# Reading an antibody interface through its mutants

The starting design is an antibody Fv modelled against oxidized purine nucleoside triphosphate hydrolase from the Patescibacteria group. Its structures and every change in binding come from computation, with no measurement to confirm them.

Target: MTNEIEKVLYKAVLVFLVKDGKVCLPVKKLKIGAGKRNGFGGGVEKDESWKNAAAREMVEEAEIKVWPKDLRKIAYLFCRNQTETGLKFTSEIVVFATTFWLGEPKETKEMGPPEWFQIEQLPQSELMPGDKGWLPETLAEKILRNGKKIPMVEIWYGPRQETITRPIRMIWLKPSEEKS

Starting design: VH: DVQLQESGPSLVKPSQTLSLTCSVTGDGVTLLEVSWIRKFPGNRLEYMGYVDYKDKTYYNPSLKSRISITRDTSKNQYYLDLNSVTTEDTATYYCANYLLSYWGQGTLVTVSA VL: DIVLTQSPATLSVTPGNSVSLSCRASQSVGNYLHWYQQKSHESPRLLIKAATRPDSGIPSRFSGSGSGTDFTLSINSVETEDFGMYFCQQDKSLPETFGGGTKLEIK

This is the structural model for those sequences.
Amino acid sequence: MTNEIEKVLYKAVLVFLVKDGKVCLPVKKLKIGAGKRNGFGGGVEKDESWKNAAAREMVEEAEIKVWPKDLRKIAYLFCRNQTETGLKFTSEIVVFATTFWLGEPKETKEMGPPEWFQIEQLPQSELMPGDKGWLPETLAEKILRNGKKIPMVEIWYGPRQETITRPIRMIWLKPSEEKS
Amino acid sequence: DVQLQESGPSLVKPSQTLSLTCSVTGDGVTLLEVSWIRKFPGNRLEYMGYVDYKDKTYYNPSLKSRISITRDTSKNQYYLDLNSVTTEDTATYYCANYLLSYWGQGTLVTVSA
Amino acid sequence: DIVLTQSPATLSVTPGNSVSLSCRASQSVGNYLHWYQQKSHESPRLLIKAATRPDSGIPSRFSGSGSGTDFTLSINSVETEDFGMYFCQQDKSLPETFGGGTKLEIK
């Protein structure tokens, strides 16, 4: 499935469910990144806040309720994408984690069955190519060590995010340097 | 934060249609769904129904022949219509998000001849 | 419909004392049980979600316990601003339902 036809996402959210030192990484079933493990997420709608988009996507992709106030921002991503025809665009992604939700995550049309991995032993070969460099360190620092800094990550992807075209860039921001 | 506010008539005659508007402002004015709840004299709360962001609705079976919940995305407004009201529909009406974590201030509607 | 029965209907307490409010469901709701406070002339305020989790900003004197059919809201060292109505609510099954409420009043 080509996603030059798929909606270009200039703003998106990504949500990781965390429990007992583990993170939920189902296999994505549809759209860009299908066949790879990821958290839950999708595009931010017009006039929608980041946290409301995250809560909405959790209902759509996992059939669980997440309260926006329980979402913890853990990273900013800037994905420098290109289409198969060479058009370049950047997706701004706000990444959240939560340790609290109502219901049990379920397989949906968009995401496979919930699968839980130790944060210190992520299945790196199964992640998105751009996530190998930031996701393990970010989860360990933000979740296991409760660090206060938040990473800003640039990722350069080839078409359909199947490859990265250069090493990621990662900068750790102090809380006072975060967007609000 | 999200703010919700109910508006509409405070007095409606029996057999008429009660029509209320919920206006949503603040961060993330697009909500997953908006629910309507009413509180009768004597403090009994009743969940009336919802409309979600895809226009899917749910109506409490106790009301389903009389209730309609709709929305206008361009105005961030959500509407409750309750047909053929009686004095038993006198209540304070609230709108809330789907988590029932943000509530409007409520509007008292009296149904009286 | 799942019926939620709250007891007592009225609870009189001297500020500084602790209280417990009961909510019983007619069938299991798992942890899909939430607690609300409503003071005079105010809208309901979410206190406890999923039976045990305080909402953000709720004072630590409020806590919830229970699962399935039997639930308790506890208030340690009641303060004067705590007087009002307390409702439980389930969202396991549609229609969502509320308990009849417990009025907490000054003794």

Antibody residues carry H: for the heavy chain or L: for the light chain, and residues without a prefix belong to the target. Numbering is sequential along each chain and follows no antibody scheme.

The heavy chain lies along a target helix. H:Leu32 rests on Arg56 and Val59, H:Tyr53 meets Arg56 and hydrogen-bonds to Glu60, and the backbone of H:Gly28 bonds to Asn52. In CDR-H3, H:Tyr98 spans Val59 and Lys65, while H:Leu99 covers Lys65 and Trp67.

On the light chain, L:Lys49 and L:Arg53 form salt bridges with Asp70 and flank Phe100, which L:Ala50 also touches. L:His34 and L:Lys49 lie against Trp67, L:Tyr32 against Leu102 and L:Ser56 against Lys69. L:Asp91 pairs with Lys65.

Each mutant is compared with the baseline, the best design up to that point.

## H:p.Leu99Ile and H:p.Tyr102Asn

Does this mutant bind the target more tightly than the baseline does?

Prediction: No, about as tightly. Isoleucine keeps leucine's contacts with Lys65 and Trp67, as suits a hydrophobic side chain of the same size. H:Tyr102, also in CDR-H3, only grazes Lys69, so asparagine probably gives up little by losing touch. The baseline stays.

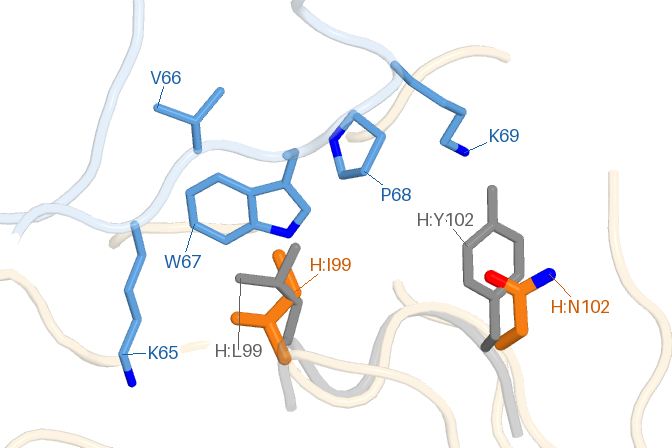
H:p.Leu99Ile and H:p.Tyr102Asn near Lys65, Trp67 and Lys69, with old side chains gray, new ones orange and target residues blue. Each close-up shows one of several predicted models, with close polar atoms joined by dashes; the text counts only contacts that most of the models share.

## H:p.Tyr98Arg and L:p.Asn31Gln

Does this pair improve binding to the target?

Prediction: No; binding is neither better nor worse. Arginine gives up the ring's contacts with Val59 and Lys65, while glutamine in CDR-L1 brushes Leu102 as asparagine does. Meanwhile H:Thr30 reaches Asp47, and H:Leu32 reaches Glu45 and Glu48, which may offset the loss. Neither replacement is kept.

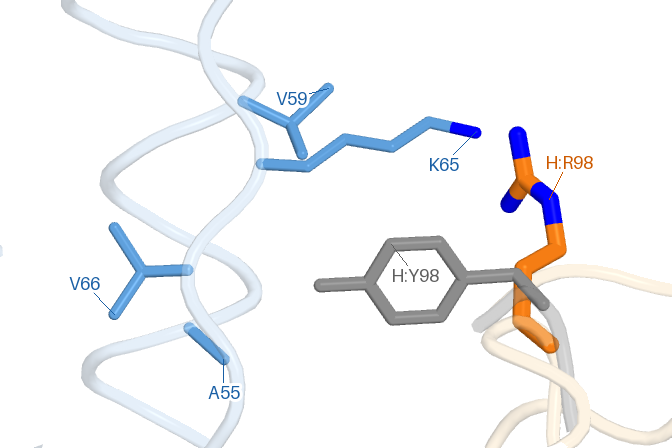
H:p.Tyr98Arg beside Val59 and Lys65.

## L:p.Tyr32Met and L:p.Lys49Ile

Gain, loss or no change from these replacements?

Prediction: A large loss. At framework position L:49, isoleucine still meets Trp67 and Phe100 but has no charge to offer Asp70. Methionine in CDR-L1 leaves Leu102 and only skims Gly103. The L:Asp91 bridge to Lys65 also goes, as do contacts with Val59 and Lys69. The missing charge is a plausible cause, though the two replacements cannot be separated.

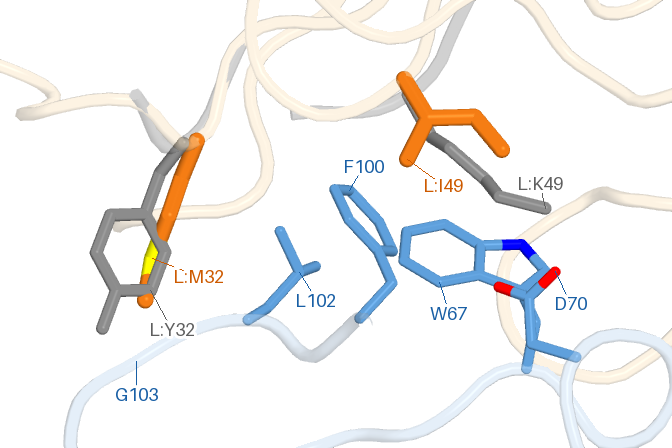
L:p.Tyr32Met and L:p.Lys49Ile among Trp67, Asp70, Phe100 and Leu102.

## H:p.Ser101Thr and L:p.Ser56Phe

Is binding tighter in this mutant than in the baseline?

Prediction: No, about the same. Threonine in CDR-H3 stays at the fringe of Trp67, like serine. Phenylalanine in CDR-L2 lies against Lys69 but finds no new partner, which suggests that extra bulk has little to work with here.

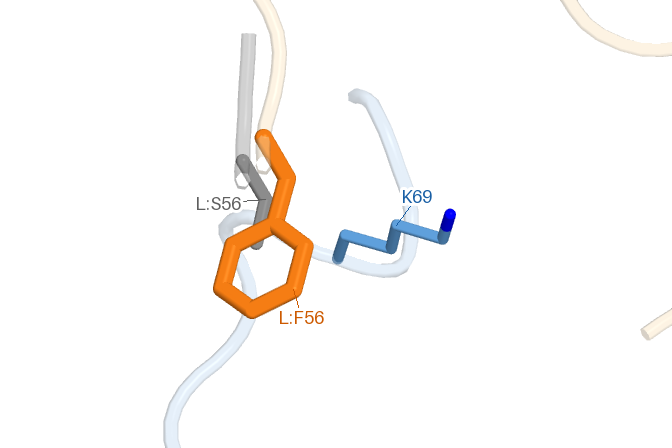
L:p.Ser56Phe next to Lys69.

## L:p.Asn31Met and L:p.Arg53Leu

Does this mutant represent an improvement in binding?

Prediction: No, a large regression. The mutant cannot be placed reliably on the target, so its contacts are unknown. In the baseline, L:Asn31 only grazes Leu102, whereas L:Arg53 in CDR-L2 bridges to Asp70 and leans on Phe100. Leucine cannot supply that charge, making it the likelier cause.

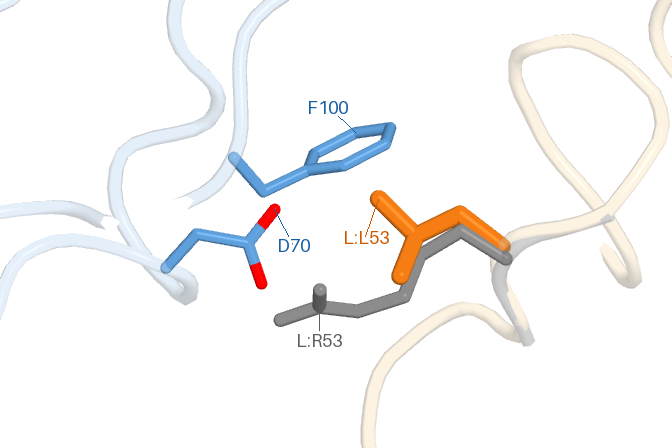
L:p.Arg53Leu near Asp70 and Phe100, with the mutant overlaid on the baseline's pose.

## H:p.Gly28Gln and H:p.Ser101Arg

Do these replacements bring a gain, a loss or no change?

Prediction: A loss. Glutamine in CDR-H1 forfeits glycine's backbone hydrogen bond to Asn52. Arginine settles against Trp67 and Lys69, and H:Asp1 gains a salt bridge to Lys69, but the L:Arg53 bridge to Asp70 disappears, along with the contacts of H:Tyr98 with Val59 and L:Ser56 with Lys69. The new contacts apparently do not repay those displaced.

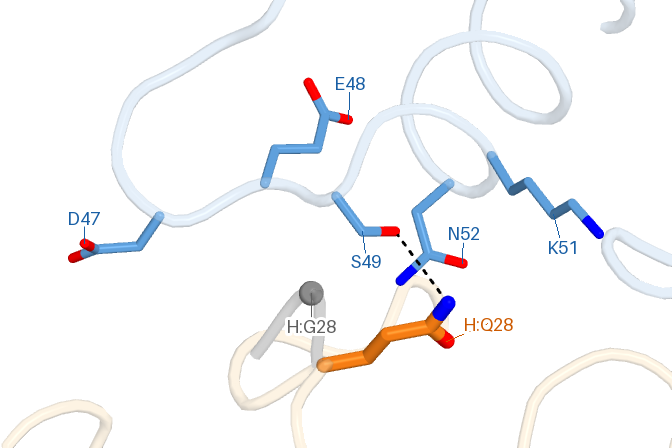
H:p.Gly28Gln near Asp47, Glu48 and Asn52.

## H:p.Leu99Asp and L:p.Tyr32Trp

Does this mutant hold the target more tightly than the baseline?

Prediction: No, about as tightly. Aspartate keeps the Trp67 contact but loses Lys65, forming no salt bridge despite the opposite charge. The larger tryptophan ring retains Leu102 and adds Lys65 and Gly103. One replacement may compensate for the other, or both may be neutral.

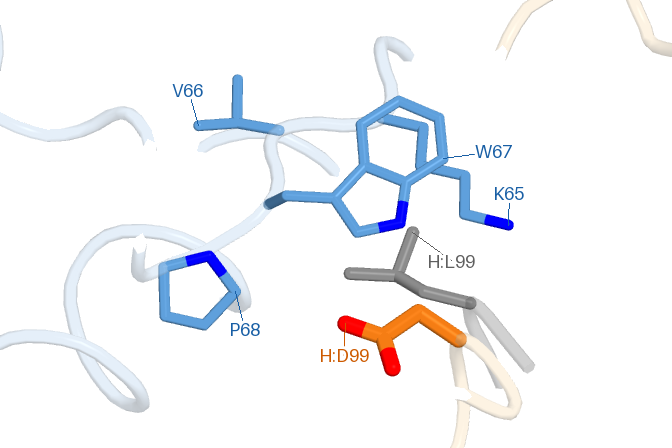
H:p.Leu99Asp beside Lys65 and Trp67.

## H:p.Leu99Ser and L:p.His34Tyr

Is this pair an improvement for binding?

Prediction: No, a large regression, with no dependable binding arrangement. Both original residues touch Trp67. Serine offers less surface to its ring, and tyrosine in CDR-L1 needs more room than histidine. Since a mutant with small, polar aspartate at H:99 holds level, crowding at L:34 is a reasonable but unproven suspect.

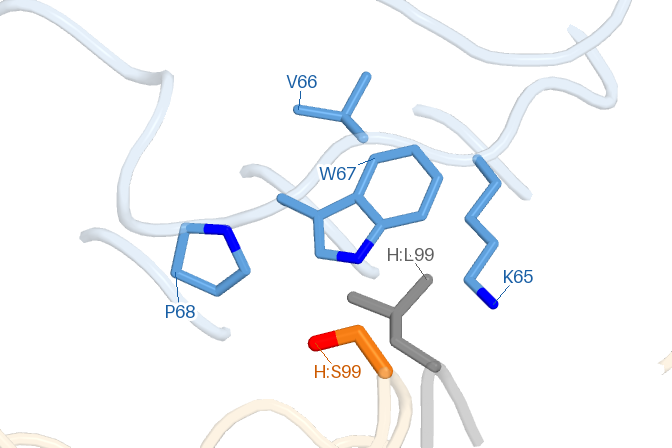
H:p.Leu99Ser beside Lys65 and Trp67.

## H:p.Leu32Phe and L:p.Glu96Asp

Gain, loss or no change from this pair?

Prediction: A gain. Phenylalanine in CDR-H1 keeps leucine's partners, Arg56 and Val59, and its broad ring may cover the arginine side chain and the valine more fully. In CDR-L3, the shorter aspartate drops glutamate's faint contact with Lys65. The ring is the more obvious explanation, but neither replacement is tested alone. Both enter the baseline.

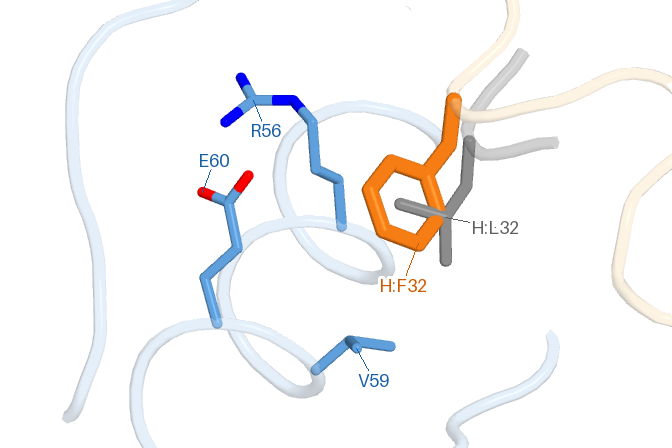
H:p.Leu32Phe facing Arg56, Val59 and Glu60.

## H:p.Tyr53Phe and L:p.Arg53Ser

Does this mutant bind more tightly than the new baseline?

Prediction: No, far less tightly. In CDR-H2, phenylalanine preserves the ring's contacts with Glu45 and Arg56 but lacks the hydroxyl that bonds to Glu60. Serine still touches Phe100 but cannot form the salt bridge with Asp70. Packing survives at both positions, so the lost polar bonds to these acids probably account for the drop.

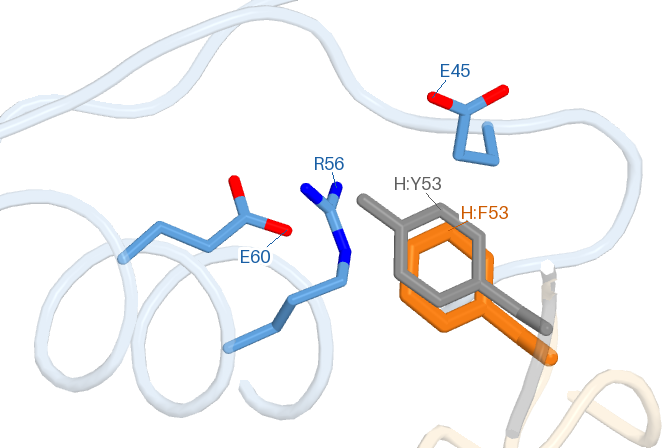
H:p.Tyr53Phe among Glu45, Arg56 and Glu60.

## H:p.Tyr98Ile and L:p.Lys49Tyr

Do these replacements improve binding?

Prediction: No, a large regression. Isoleucine loses the Val59 contact. The new tyrosine meets Trp67 and Lys69 but leaves Phe100, and a hydrogen bond to Asp70 takes the place of the salt bridge. H:Phe32 also comes away from Arg56 and Val59, although new contacts appear elsewhere, including with Lys46 and Gly103. A neutral donor may be a poor substitute for lysine's charge.

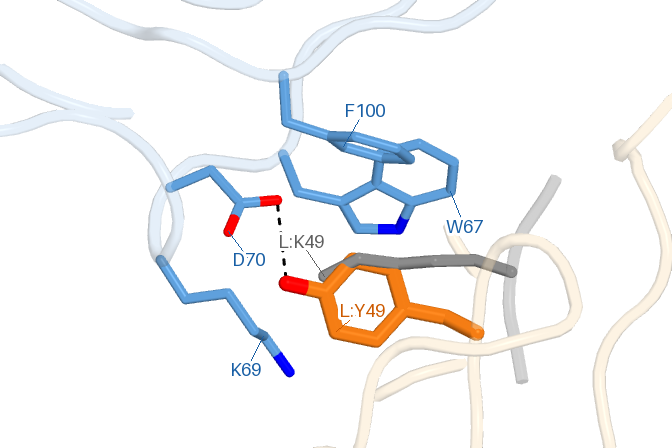
L:p.Lys49Tyr among Trp67, Lys69, Asp70 and Phe100.

## L:p.Lys49His and L:p.Asp91Tyr

Is the result a gain, a loss or no change?

Prediction: A large loss, and the modelled complex is too uncertain to read. Histidine is shorter than lysine and mostly uncharged at neutral pH, so it is unlikely to maintain the bridge to Asp70. Tyrosine in CDR-L3 removes the acid that pairs with Lys65. Either change could be responsible.

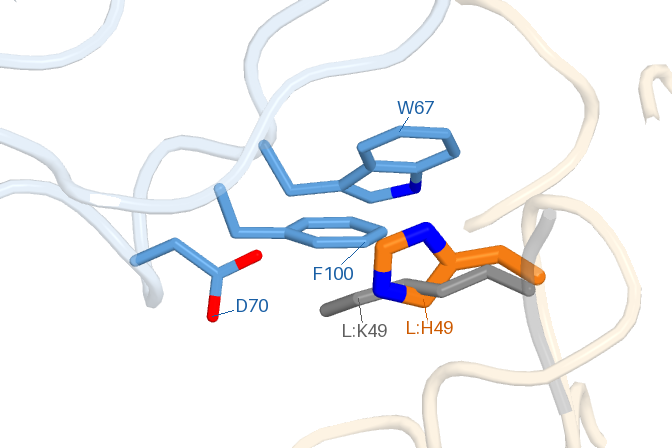
L:p.Lys49His near Trp67, Asp70 and Phe100, with the mutant superimposed on the baseline's pose.

## H:p.Glu33Ile and H:p.Val34Leu

Does this mutant bind the target more tightly than the baseline does?

Prediction: Yes, more tightly. Neither CDR-H1 position makes lasting contact with the target, before or after, and H:Tyr98 merely shifts from Val59 to Ala55. The contacts do not explain the gain. Removing a charge and adding hydrophobic bulk might help seat the loop carrying H:Phe32. Both replacements join the baseline.

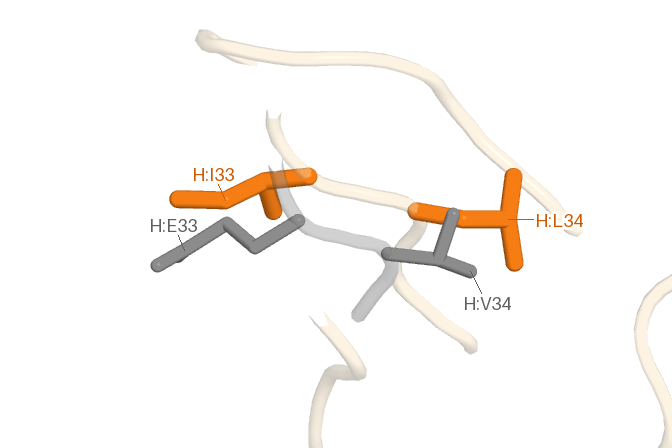
H:p.Glu33Ile and H:p.Val34Leu, with no target residue near enough to draw.

## L:p.Lys49Val and L:p.Arg53Thr

Does this mutant represent an improvement in binding?

Prediction: No, a large regression, with no trustworthy placement on the target. Short, branched, neutral residues replace both basic partners of Asp70. They cannot balance its charge, and probably reach less of the aromatic surface of Trp67 and Phe100.

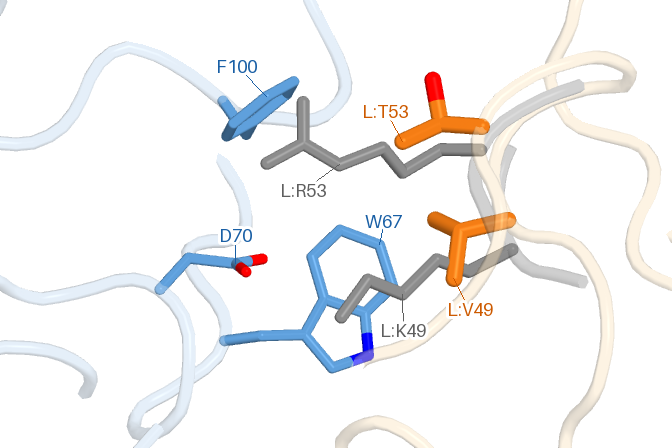
L:p.Lys49Val and L:p.Arg53Thr near Trp67, Asp70 and Phe100.

## L:p.Lys49Asp and L:p.Asp55Asn

Gain, loss or no change from these replacements?

Prediction: A large loss. L:Asp49 keeps Trp67 and forms a salt bridge with Lys69, but abandons Asp70 and Phe100. In CDR-L2, asparagine reduces the L:Asp55 bridge with Lys69 to a glancing contact. L:Asp91 loses its backbone hydrogen bond to Lys65, while H:Tyr53 gains a hydrogen bond to Arg56. In effect Lys69 swaps partners while Asp70 loses one and gains an acidic neighbour, a likely source of the penalty.

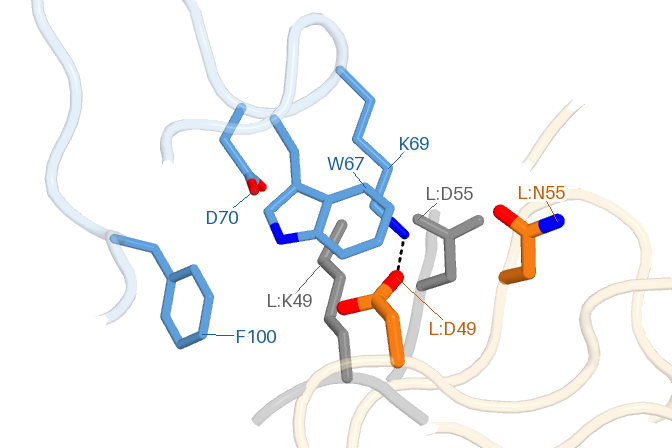
L:p.Lys49Asp and L:p.Asp55Asn around Lys69 and Asp70.

## H:p.Phe32Pro and H:p.Tyr98Glu

Is binding tighter in this mutant than in the baseline?

Prediction: No, less tight. Proline keeps Arg56 and picks up Asn52 but loses Val59, and it also constrains the loop backbone. Glutamate leaves Ala55 and only brushes Val59. Removing both rings probably leaves the helix's hydrophobic patch less well covered.

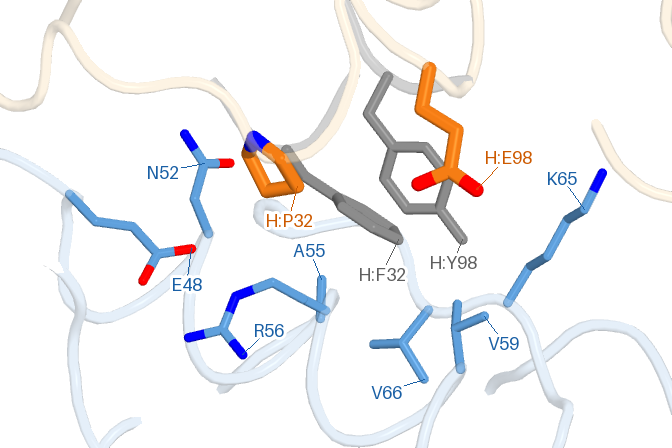
H:p.Phe32Pro and H:p.Tyr98Glu near Asn52, Ala55, Arg56 and Val59.

## H:p.Tyr98Leu and H:p.Leu99Lys

Is this pair an improvement for binding?

Prediction: No, a large regression, and no reliable bound structure emerges. Leucine replaces the ring that touches Ala55, while lysine puts a positive charge where H:Leu99 meets Lys65 and Trp67. Repulsion from Lys65 would fit with the milder outcomes of the isoleucine and aspartate mutants, but remains an inference.

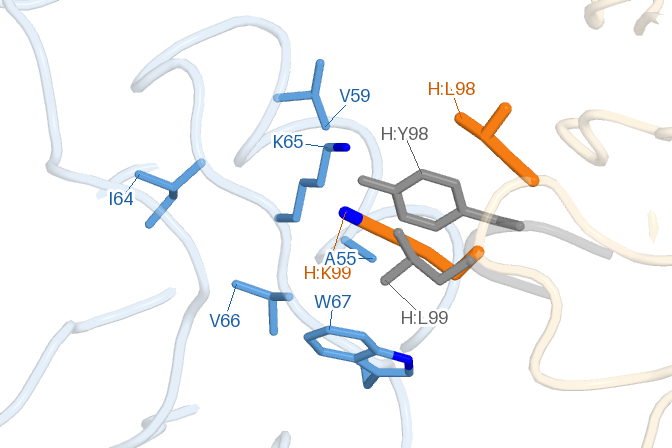
H:p.Tyr98Leu and H:p.Leu99Lys near Ala55, Lys65 and Trp67, with the mutant laid over the baseline's pose.

## The resulting design

The best design carries H:p.Leu32Phe, H:p.Glu33Ile, H:p.Val34Leu and L:p.Glu96Asp. It is predicted to bind far better than the start, and its interface is modelled with confidence. In that model, H:Val29 and H:Thr30 hydrogen-bond to the backbone of the target loop around Asp47.

Final design: VH: DVQLQESGPSLVKPSQTLSLTCSVTGDGVTLFILSWIRKFPGNRLEYMGYVDYKDKTYYNPSLKSRISITRDTSKNQYYLDLNSVTTEDTATYYCANYLLSYWGQGTLVTVSA VL: DIVLTQSPATLSVTPGNSVSLSCRASQSVGNYLHWYQQKSHESPRLLIKAATRPDSGIPSRFSGSGSGTDFTLSINSVETEDFGMYFCQQDKSLPDTFGGGTKLEIK

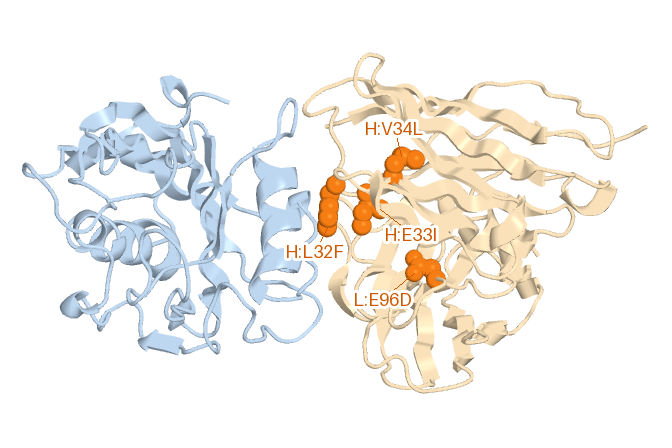
The whole final complex, with the target pale blue, the binder pale orange and side chains that differ from the start as orange spheres.

## What this target wants from a binder

The predictions most consistently favor long, positively charged side chains at L:49 and L:53, which pair with Asp70 while lying against Phe100 and, for L:49, Trp67. Every mutant that replaces either is predicted to bind far worse, although each carries a second replacement. The favored design also keeps acids at L:91 and L:55 for Lys65 and Lys69.

Along the helix, the predictions favor an aromatic ring at H:32 over Arg56 and Val59, and tyrosine at H:53 with its hydroxyl on Glu60. Hydrophobic residues at H:33 and H:34 are favored as a pair, without directly engaging the target. Around Trp67, leucine or isoleucine at H:99 and histidine at L:34 appear suitable, and tyrosine or tryptophan at L:32 covers Leu102. L:56 and H:102 seem permissive.

The predictions argue against neutralizing or reversing the charges facing Asp70. More tentatively, they disfavor lysine at H:99, proline at H:32, tyrosine at L:34, and added bulk at H:28 and H:101 that displaces existing polar bonds.